A binder for this site has to suit two kinds of surface at once: a polar loop, where backbone groups and asparagine and histidine side chains offer hydrogen bonds, and a neighboring helix rich in aromatic rings. The target is a putative XRE-family transcriptional regulator from Actinomycetes, possibly a single domain of it, and the binder is an antibody Fv. All structures and binding effects here come from computation, not laboratory measurement.

Target sequence: MAPPGIGRLIRLARQRRGLSQYQVADALASCSGNHCVDRNRVARWERGGRVPDPYWRHWLGLVLELPRGRLDQAARISYAQRDYYGRIRR

Starting design: VH: EVQLVESGGGVVQPGGSLRLSCVASGFTVSKYQMNWVRQAPGKGLEWVAFVSARIDFEYYAESVRGRFTISRDDSKNTVFLQMDSLRPEDTAIYYCAKDARDGLFRRGENYLDHWGQGTLVTVSS VL: QSALTQPASVSGSPGQSITISCTGTSSDIGGGGYVSWYRQHPGEAPKAIIFDTSKRPSGISNRFSGSKFGNTASLTISGLQAEDEADYYCAAFDSSGHRLFGGGTKVTVL

Computed backbone of the complex, before any changes:
Amino acid sequence: MAPPGIGRLIRLARQRRGLSQYQVADALASCSGNHCVDRNRVARWERGGRVPDPYWRHWLGLVLELPRGRLDQAARISYAQRDYYGRIRR
Amino acid sequence: EVQLVESGGGVVQPGGSLRLSCVASGFTVSKYQMNWVRQAPGKGLEWVAFVSARIDFEYYAESVRGRFTISRDDSKNTVFLQMDSLRPEDTAIYYCAKDARDGLFRRGENYLDHWGQGTLVTVSS
Amino acid sequence: QSALTQPASVSGSPGQSITISCTGTSSDIGGGGYVSWYRQHPGEAPKAIIFDTSKRPSGISNRFSGSKFGNTASLTISGLQAEDEADYYCAAFDSSGHRLFGGGTKVTVL
Repeated sequence: MAPPGIGRLIRLARQRRGLSQYQVADALASCSGNHCVDRNRVARWERGGRVPDPYWRHWLGLVLELPRGRLDQAARISYAQRDYYGRIRR
Repeated sequence: EVQLVESGGGVVQPGGSLRLSCVASGFTVSKYQMNWVRQAPGKGLEWVAFVSARIDFEYYAESVRGRFTISRDDSKNTVFLQMDSLRPEDTAIYYCAKDARDGLFRRGENYLDHWGQGTLVTVSS
Repeated sequence: QSALTQPASVSGSPGQSITISCTGTSSDIGGGGYVSWYRQHPGEAPKAIIFDTSKRPSGISNRFSGSKFGNTASLTISGLQAEDEADYYCAAFDSSGHRLFGGGTKVTVL
């Protein structure tokens, strides 16, 4: 089974922990001390609109209890999917 | 009383290396996010790097990423900045600064509530 | 990397009020980020005077107040005194986790 892109990984991990997107955004702000994150940003990550950068992948790993390496691999998968569509069909 | 004392600054040629130290007293360094902030002569403040509270997550300004390394020695209550491949534009007073929040999962945003007096780094040929 | 814009200088007479602006983008101040302000007297380290946009650390005079609207934060110094003559820097995190500083504002008391 191919590993999921980062948006699906975030959604599944959040749902497994019983957290809303608002609760994830609040936890990210609280643990990082940086409030440039809200529910809309979490939603955009989950639906594949943006790939969270390395800074937010660190905090996502803490909040969702996921190894950083797993998030990084999922991000690479998501970027590869965007490159494929950009090369062929954009 | 919270105090931060920087040392290790000096004159170095381009391409050289220096290691800065920041010895803290009045608080436990590992409980707080710790930062280096620099100020070139006659210029403004530029954030350089932090190491997070409790865990060793390091983060850097793009201008220094790959050349500088921030670290923490909890047994000495000390923060370090290893500076490699130094350039003339790295010339500055380097401040060690403490973020205000104790640990993780706190309300509010981090801000730099205590600063050292700085140590001067000069990079010139 | 001066991503936050401040006026280079502001002046006022003793007893007057002055306001220093700090303008960013939707990726920092406008993206829900809080603002802190630092005062730096010549030859000294900076000192925090405002955090969380509008709050004062212990020991900071209530003559200092902060606010934010949209992409712009403001620091107001009321009852201007000679000791307020210094450089002032705003700061905020951006959406990529970098701490941004403004370019600094020199306050002159006339």

Numbering is sequential along each chain. Binder residues carry VH or VL, and residues without a prefix belong to the target.

At the start, VH Phe50, VH Phe57 and VH Tyr59 of CDR-H2 gather around the target's helical Tyr55. CDR-H3 follows the stretch from Ser30 to His35, while CDR-L3 meets Asn34, Arg41, Asp53 and Trp56. Each design is compared with the working design, the best so far.

We begin with VL G97V, at a CDR-L3 glycine that grazes Asn34 and Tyr55. The binder likely binds far more loosely, and no reliable pose emerges. There may be no room for a side chain here, or the loop may need glycine's backbone freedom.

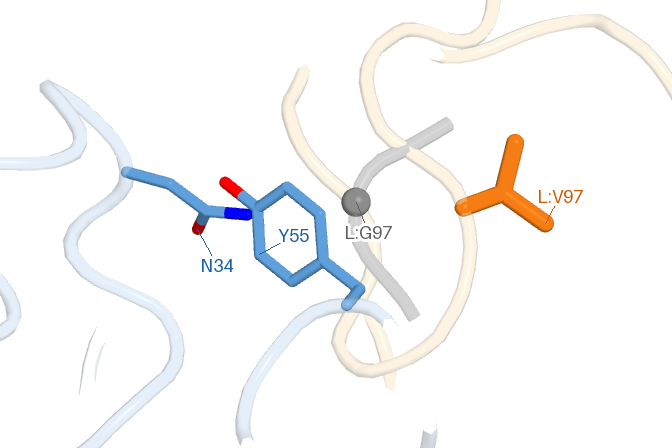
VL G97V overlaid on the earlier pose near Asn34 and Tyr55, with the old side chain gray, the new one orange and target residues blue. In every panel, a dashed line is a polar contact in that particular model; the text counts only contacts that most of the models share.

VH L104V shortens a CDR-H3 leucine that rests against Cys31 and Trp59. This variant is probably the weaker binder. The valine makes no steady contact, and VH Gly108 and VH Glu109 lose their hold on the target loop, though VH Ile55 and VH Asn110 pick up packing. Valine presumably lacks the reach.

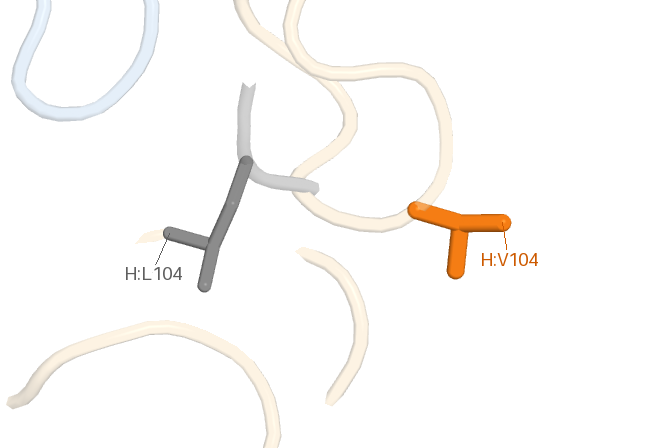
VH L104V, with the old binder overlaid on the new pose and no target residue near enough to draw.

VL Y34E+G97L changes a CDR-L1 tyrosine that brushes His35, along with the glycine beside Asn34 and Tyr55. The predicted outcome is a large loss of affinity. The complex cannot be placed with confidence. Crowding at VL 97 could again explain it, but the lost ring may matter too.

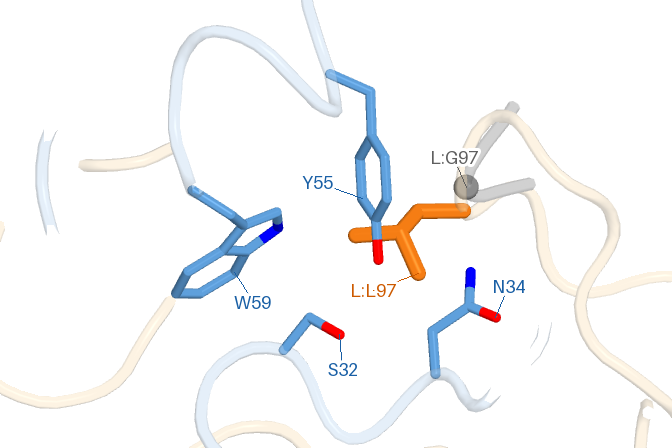
VL G97L on the earlier pose, with Ser32, Asn34, Tyr55 and Trp59.

In VL D28I+F93L, the CDR-L1 aspartate lightly touches Cys36 and the CDR-L3 phenylalanine lies against Asn34. We expect a steep fall in affinity. With no dependable pose and both mutations made together, neither can be singled out.

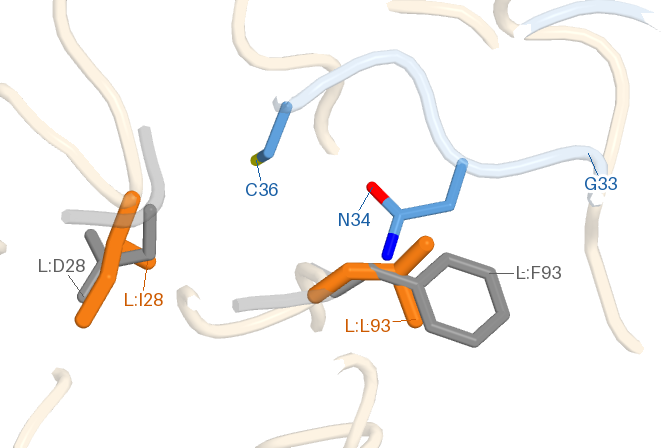
VL D28I+F93L on the earlier pose, with Gly33, Asn34 and Cys36.

VH Y59T + VL G32D replaces a ring that packs against Tyr55 and a CDR-L1 glycine at the edge of His35. The modelled effect is to reduce binding sharply, leaving the pose uncertain. Lost aromatic packing and a new charge in a close space are both plausible causes.

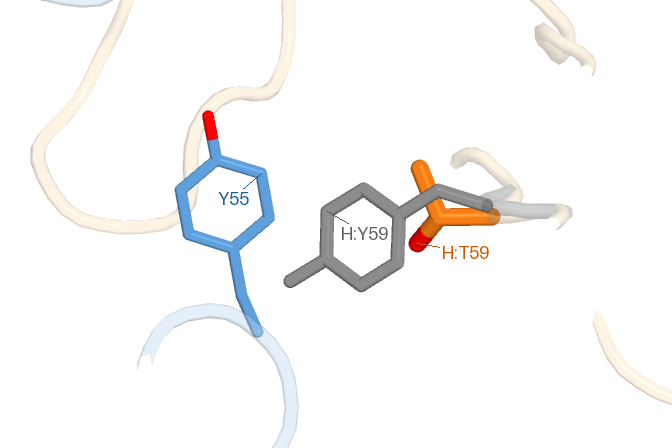
VH Y59T on the earlier pose, beside Tyr55.

VL F93S+S95V alters the phenylalanine on Asn34 and a serine whose backbone hydrogen-bonds to Arg41 and Trp56. The computed verdict is strongly unfavorable, and no convincing pose is found. Serine may be too small to cover Asn34, or branched valine may distort the loop.

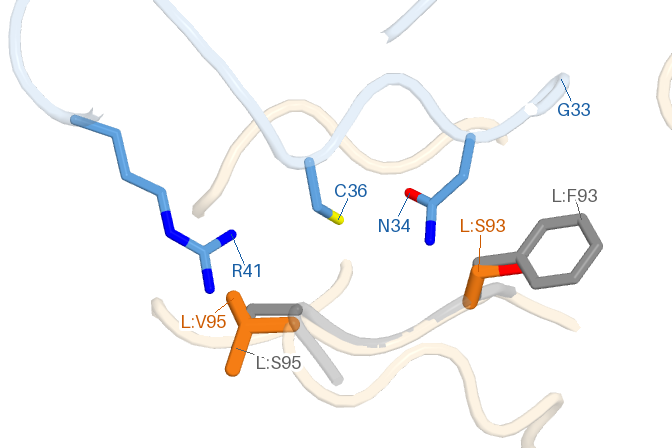
VL F93S+S95V on the earlier pose, with Gly33, Asn34, Cys36 and Arg41.

VH E109D + VL G32V shortens a CDR-H3 glutamate lying against Asn34 and His35 and enlarges the glycine near His35. The binder likely binds much more loosely, with no settled pose. Both mutations face the same target loop, so either could upset the fit.

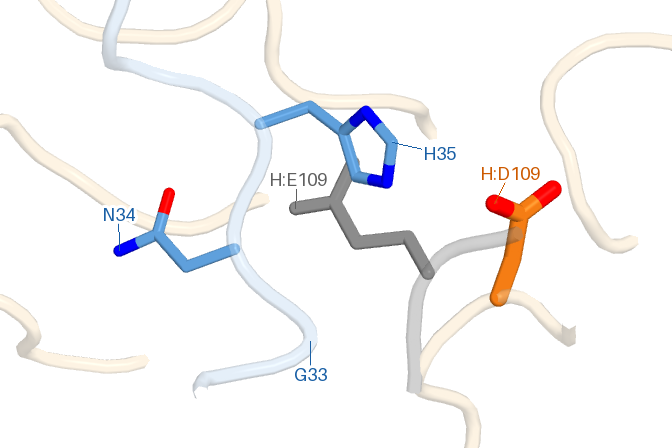
VH E109D on the earlier pose, with Gly33, Asn34 and His35.

Next is VL F93L alone, at the ring that covers Asn34. This variant is probably the stronger binder, and it becomes the working design. Leucine still packs against Asn34, while VH Glu109 loses its packing and VH Asn110 its backbone bond to Gly33. The contacts do not explain the gain, though leucine may simply fit more easily. The earlier loss with VL D28I+F93L now points toward the isoleucine, or the pairing.

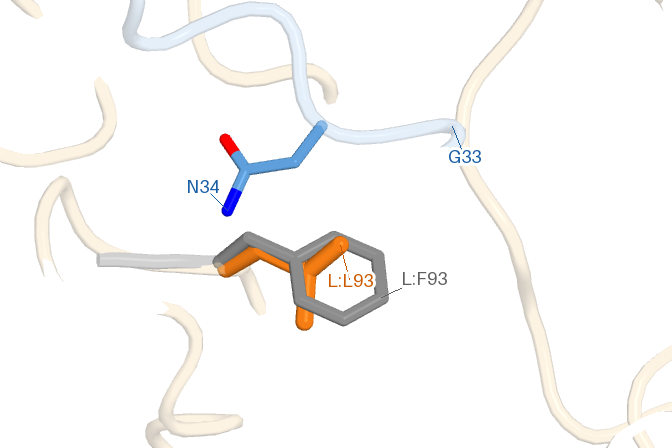
VL F93L, with Gly33 and Asn34.

VH R106H replaces a CDR-H3 arginine that only grazes Ser30. The prediction is a large loss of affinity, without a trustworthy pose. So light a contact hardly accounts for this. Arginine's length or charge may help organize the loop.

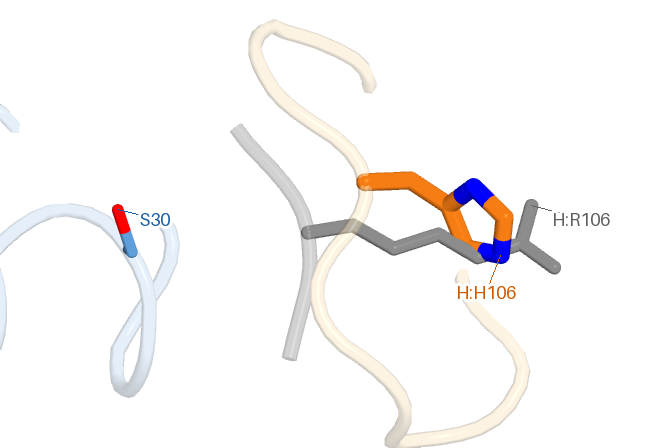
VH R106H on the earlier pose, beside Ser30.

VL D28N+S95D revisits the aspartate near Cys36 and the serine whose backbone binds Arg41 and Trp56. The binder is expected to gain affinity, and both mutations are carried forward. VL Asn28 still just brushes Cys36. VL Asp95 keeps the backbone bonds and adds packing against Arg41. An acid beside an arginine makes electrostatic sense, but its share of the gain is not isolated.

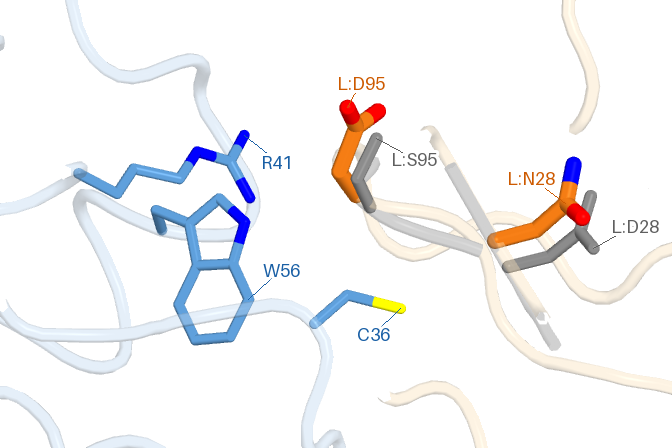
VL D28N+S95D, with Cys36, Arg41 and Trp56.

VH Y59L + VL G32S changes the tyrosine on Tyr55 and the glycine skimming His35. The modelled effect is a severe reduction in binding. Yet the leucine still packs against Tyr55 and the serine now rests on His35, although VH Ile55 loses His58. Keeping a contact evidently need not preserve its quality.

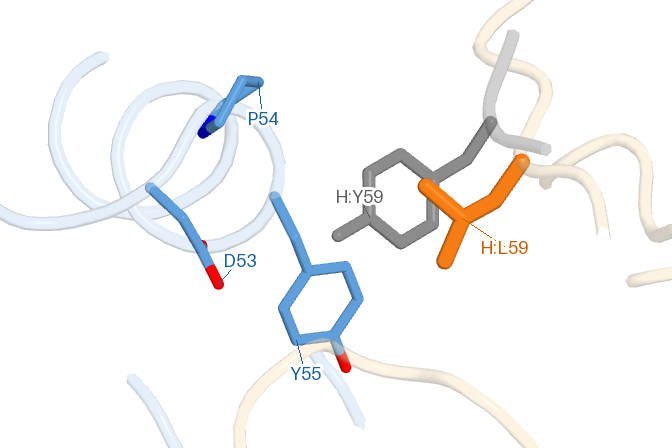
VH Y59L, with Asp53, Pro54 and Tyr55.

VH Y59N changes that partner of Tyr55 on its own. The computed verdict is unfavorable. Asparagine scarcely reaches Tyr55, and VH Ile55 again leaves His58. A broad aromatic face probably supports this patch better than the smaller residues tried.

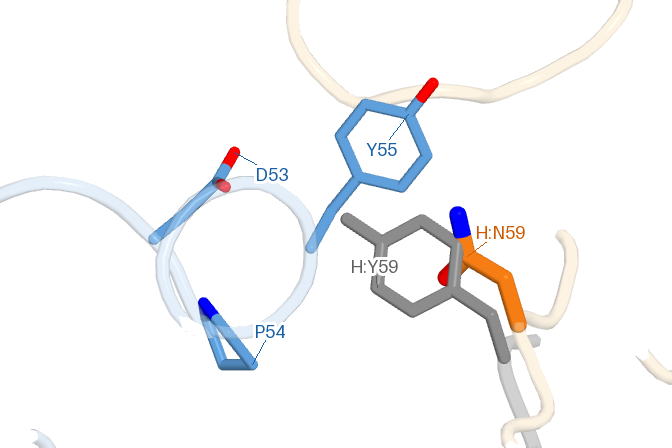
VH Y59N, with Asp53, Pro54 and Tyr55.

VH R101N + VL G97H alters the glycine near Asn34 and Tyr55, plus a CDR-H3 arginine that hydrogen-bonds to the backbone of Ser30 and Cys31 and lies along Ser32 and Gly33. The binder likely binds far more loosely, and no reliable pose remains. Asparagine may be too short, but filling VL 97 could be enough by itself.

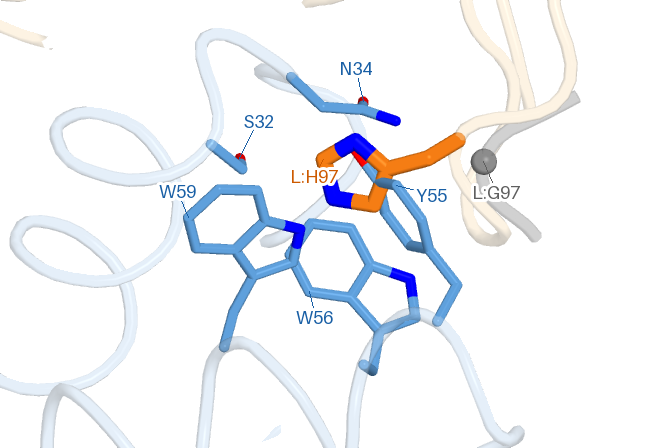
VL G97H on the earlier pose, with Ser32, Asn34, Tyr55, Trp56 and Trp59.

VL D94S replaces a CDR-L3 aspartate whose backbone hydrogen-bonds to Asn34. This variant is probably an equally good binder, and it is not adopted. Serine keeps the bond, which suggests that the main chain does the work here.

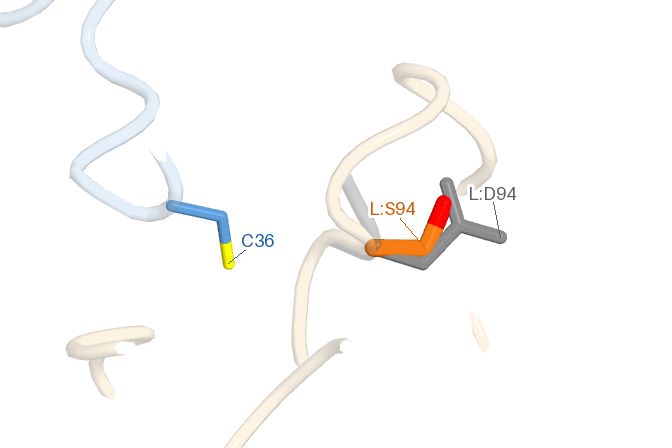
VL D94S, near Cys36.

VH I55E+N110E changes a CDR-H2 isoleucine against His58 and a CDR-H3 asparagine bonded to the backbone of Ser32. The predicted outcome is a gain of affinity, and this becomes the working design. VH Glu55 still packs against His58, while VH Glu110 gives up the bond and only grazes Gly33. Added negative charge may suit this arginine-rich target, but the contacts show no clear cause and neither mutation can take sole credit.

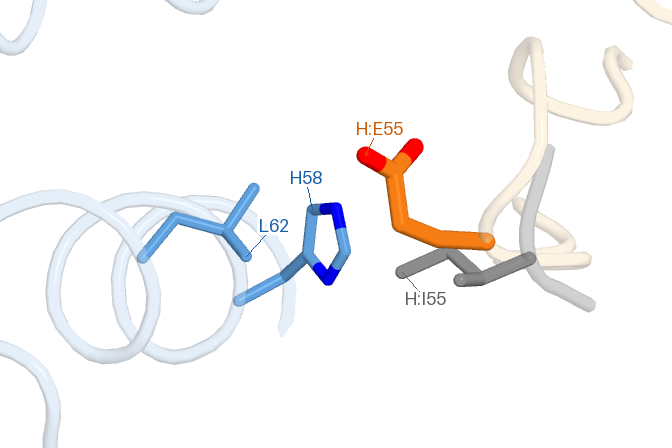
VH I55E, with His58 and Leu62.

VH F57H + VL G31F replaces a ring touching Tyr55 and His58 and a CDR-L1 glycine that skims His35 and Cys36. We expect a large loss in affinity. The histidine keeps His58 but loses Tyr55, while the new phenylalanine meets Cys36, Val37 and Asp38. That added packing may fail to repay the loss, or may itself strain the fit.

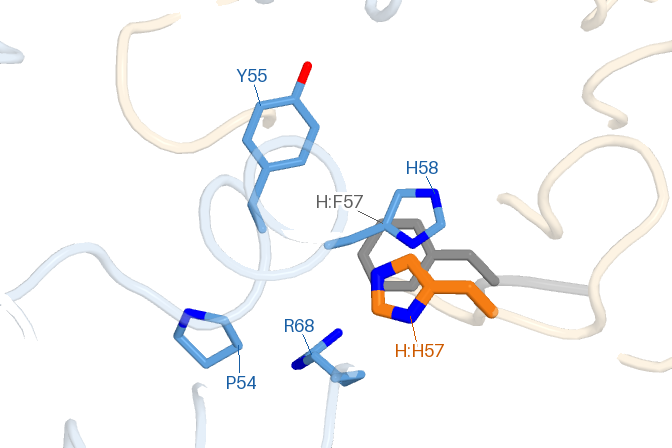
VH F57H, with Pro54, Tyr55, His58 and Arg68.

VH R106Y + VL G97W puts large rings in place of the arginine, now resting on Cys31, and the glycine near Asn34 and Tyr55. The modelled effect is to reduce binding drastically, with no credible pose. Each position has resisted a single mutation already, so both may contribute.

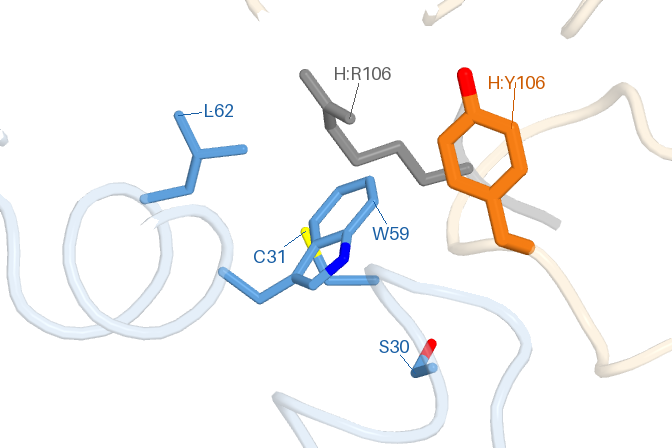
VH R106Y on the earlier pose, with Ser30, Cys31, Trp59 and Leu62.

VH R101K + VL D95S changes the arginine that now bonds to the Ser30 backbone and covers Gly33, and reverts the aspartate against Arg41. The computed verdict is neutral, so the working design stays. Lysine keeps the bond and packs along Ser32 and Gly33. Serine keeps its backbone bonds but loses the Arg41 packing, while VH Glu55 gains Leu62 and VH Glu110 settles on Gly33. Both mutations may be harmless, or their effects may cancel.

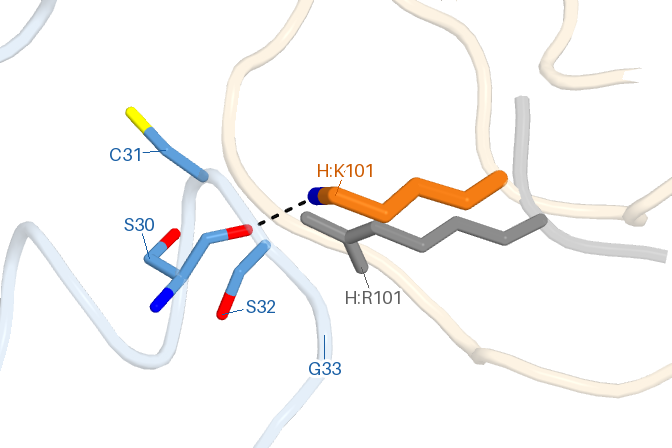
VH R101K, with Ser30, Cys31, Ser32 and Gly33.

The best design overall carries VH I55E+N110E and VL D28N+F93L+S95D. It has a confidently modelled interface and is predicted to bind far better than the start.

Final design: VH: EVQLVESGGGVVQPGGSLRLSCVASGFTVSKYQMNWVRQAPGKGLEWVAFVSAREDFEYYAESVRGRFTISRDDSKNTVFLQMDSLRPEDTAIYYCAKDARDGLFRRGEEYLDHWGQGTLVTVSS VL: QSALTQPASVSGSPGQSITISCTGTSSNIGGGGYVSWYRQHPGEAPKAIIFDTSKRPSGISNRFSGSKFGNTASLTISGLQAEDEADYYCAALDDSGHRLFGGGTKVTVL

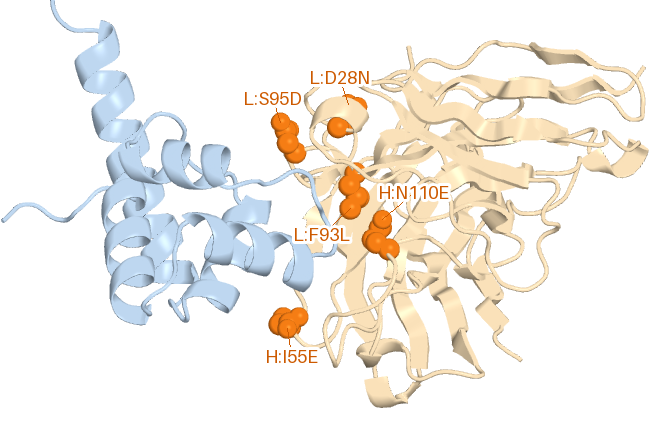
The final complex, with the target pale blue, the binder pale orange and side chains that differ from the start as orange spheres.

For this target, the predictions favor aromatic rings at VH 50, 57 and 59 around Tyr55, with the most direct evidence at VH 59. Along Ser30 to Gly33 they favor long, positive side chains: arginine or perhaps lysine at VH 101, and arginine at VH 106. Leucine is preferred to valine at VH 104, although it makes no steady contact in the final model.

In CDR-L3, they favor leucine at VL 93 against Asn34, with small polar residues at VL 94 to 96 that preserve the hydrogen bonds to Asn34, Arg41, Trp56 and Asp53. Glutamates at VH 55 and 110 are supported only as a pair, as are VL Asn28 and VL Asp95. Avoid shrinking the rings around Tyr55 or adding a side chain at VL Gly97. VL Gly31, VL Gly32 and VL Tyr34, all near His35, are also best left alone, though they were only changed alongside other mutations.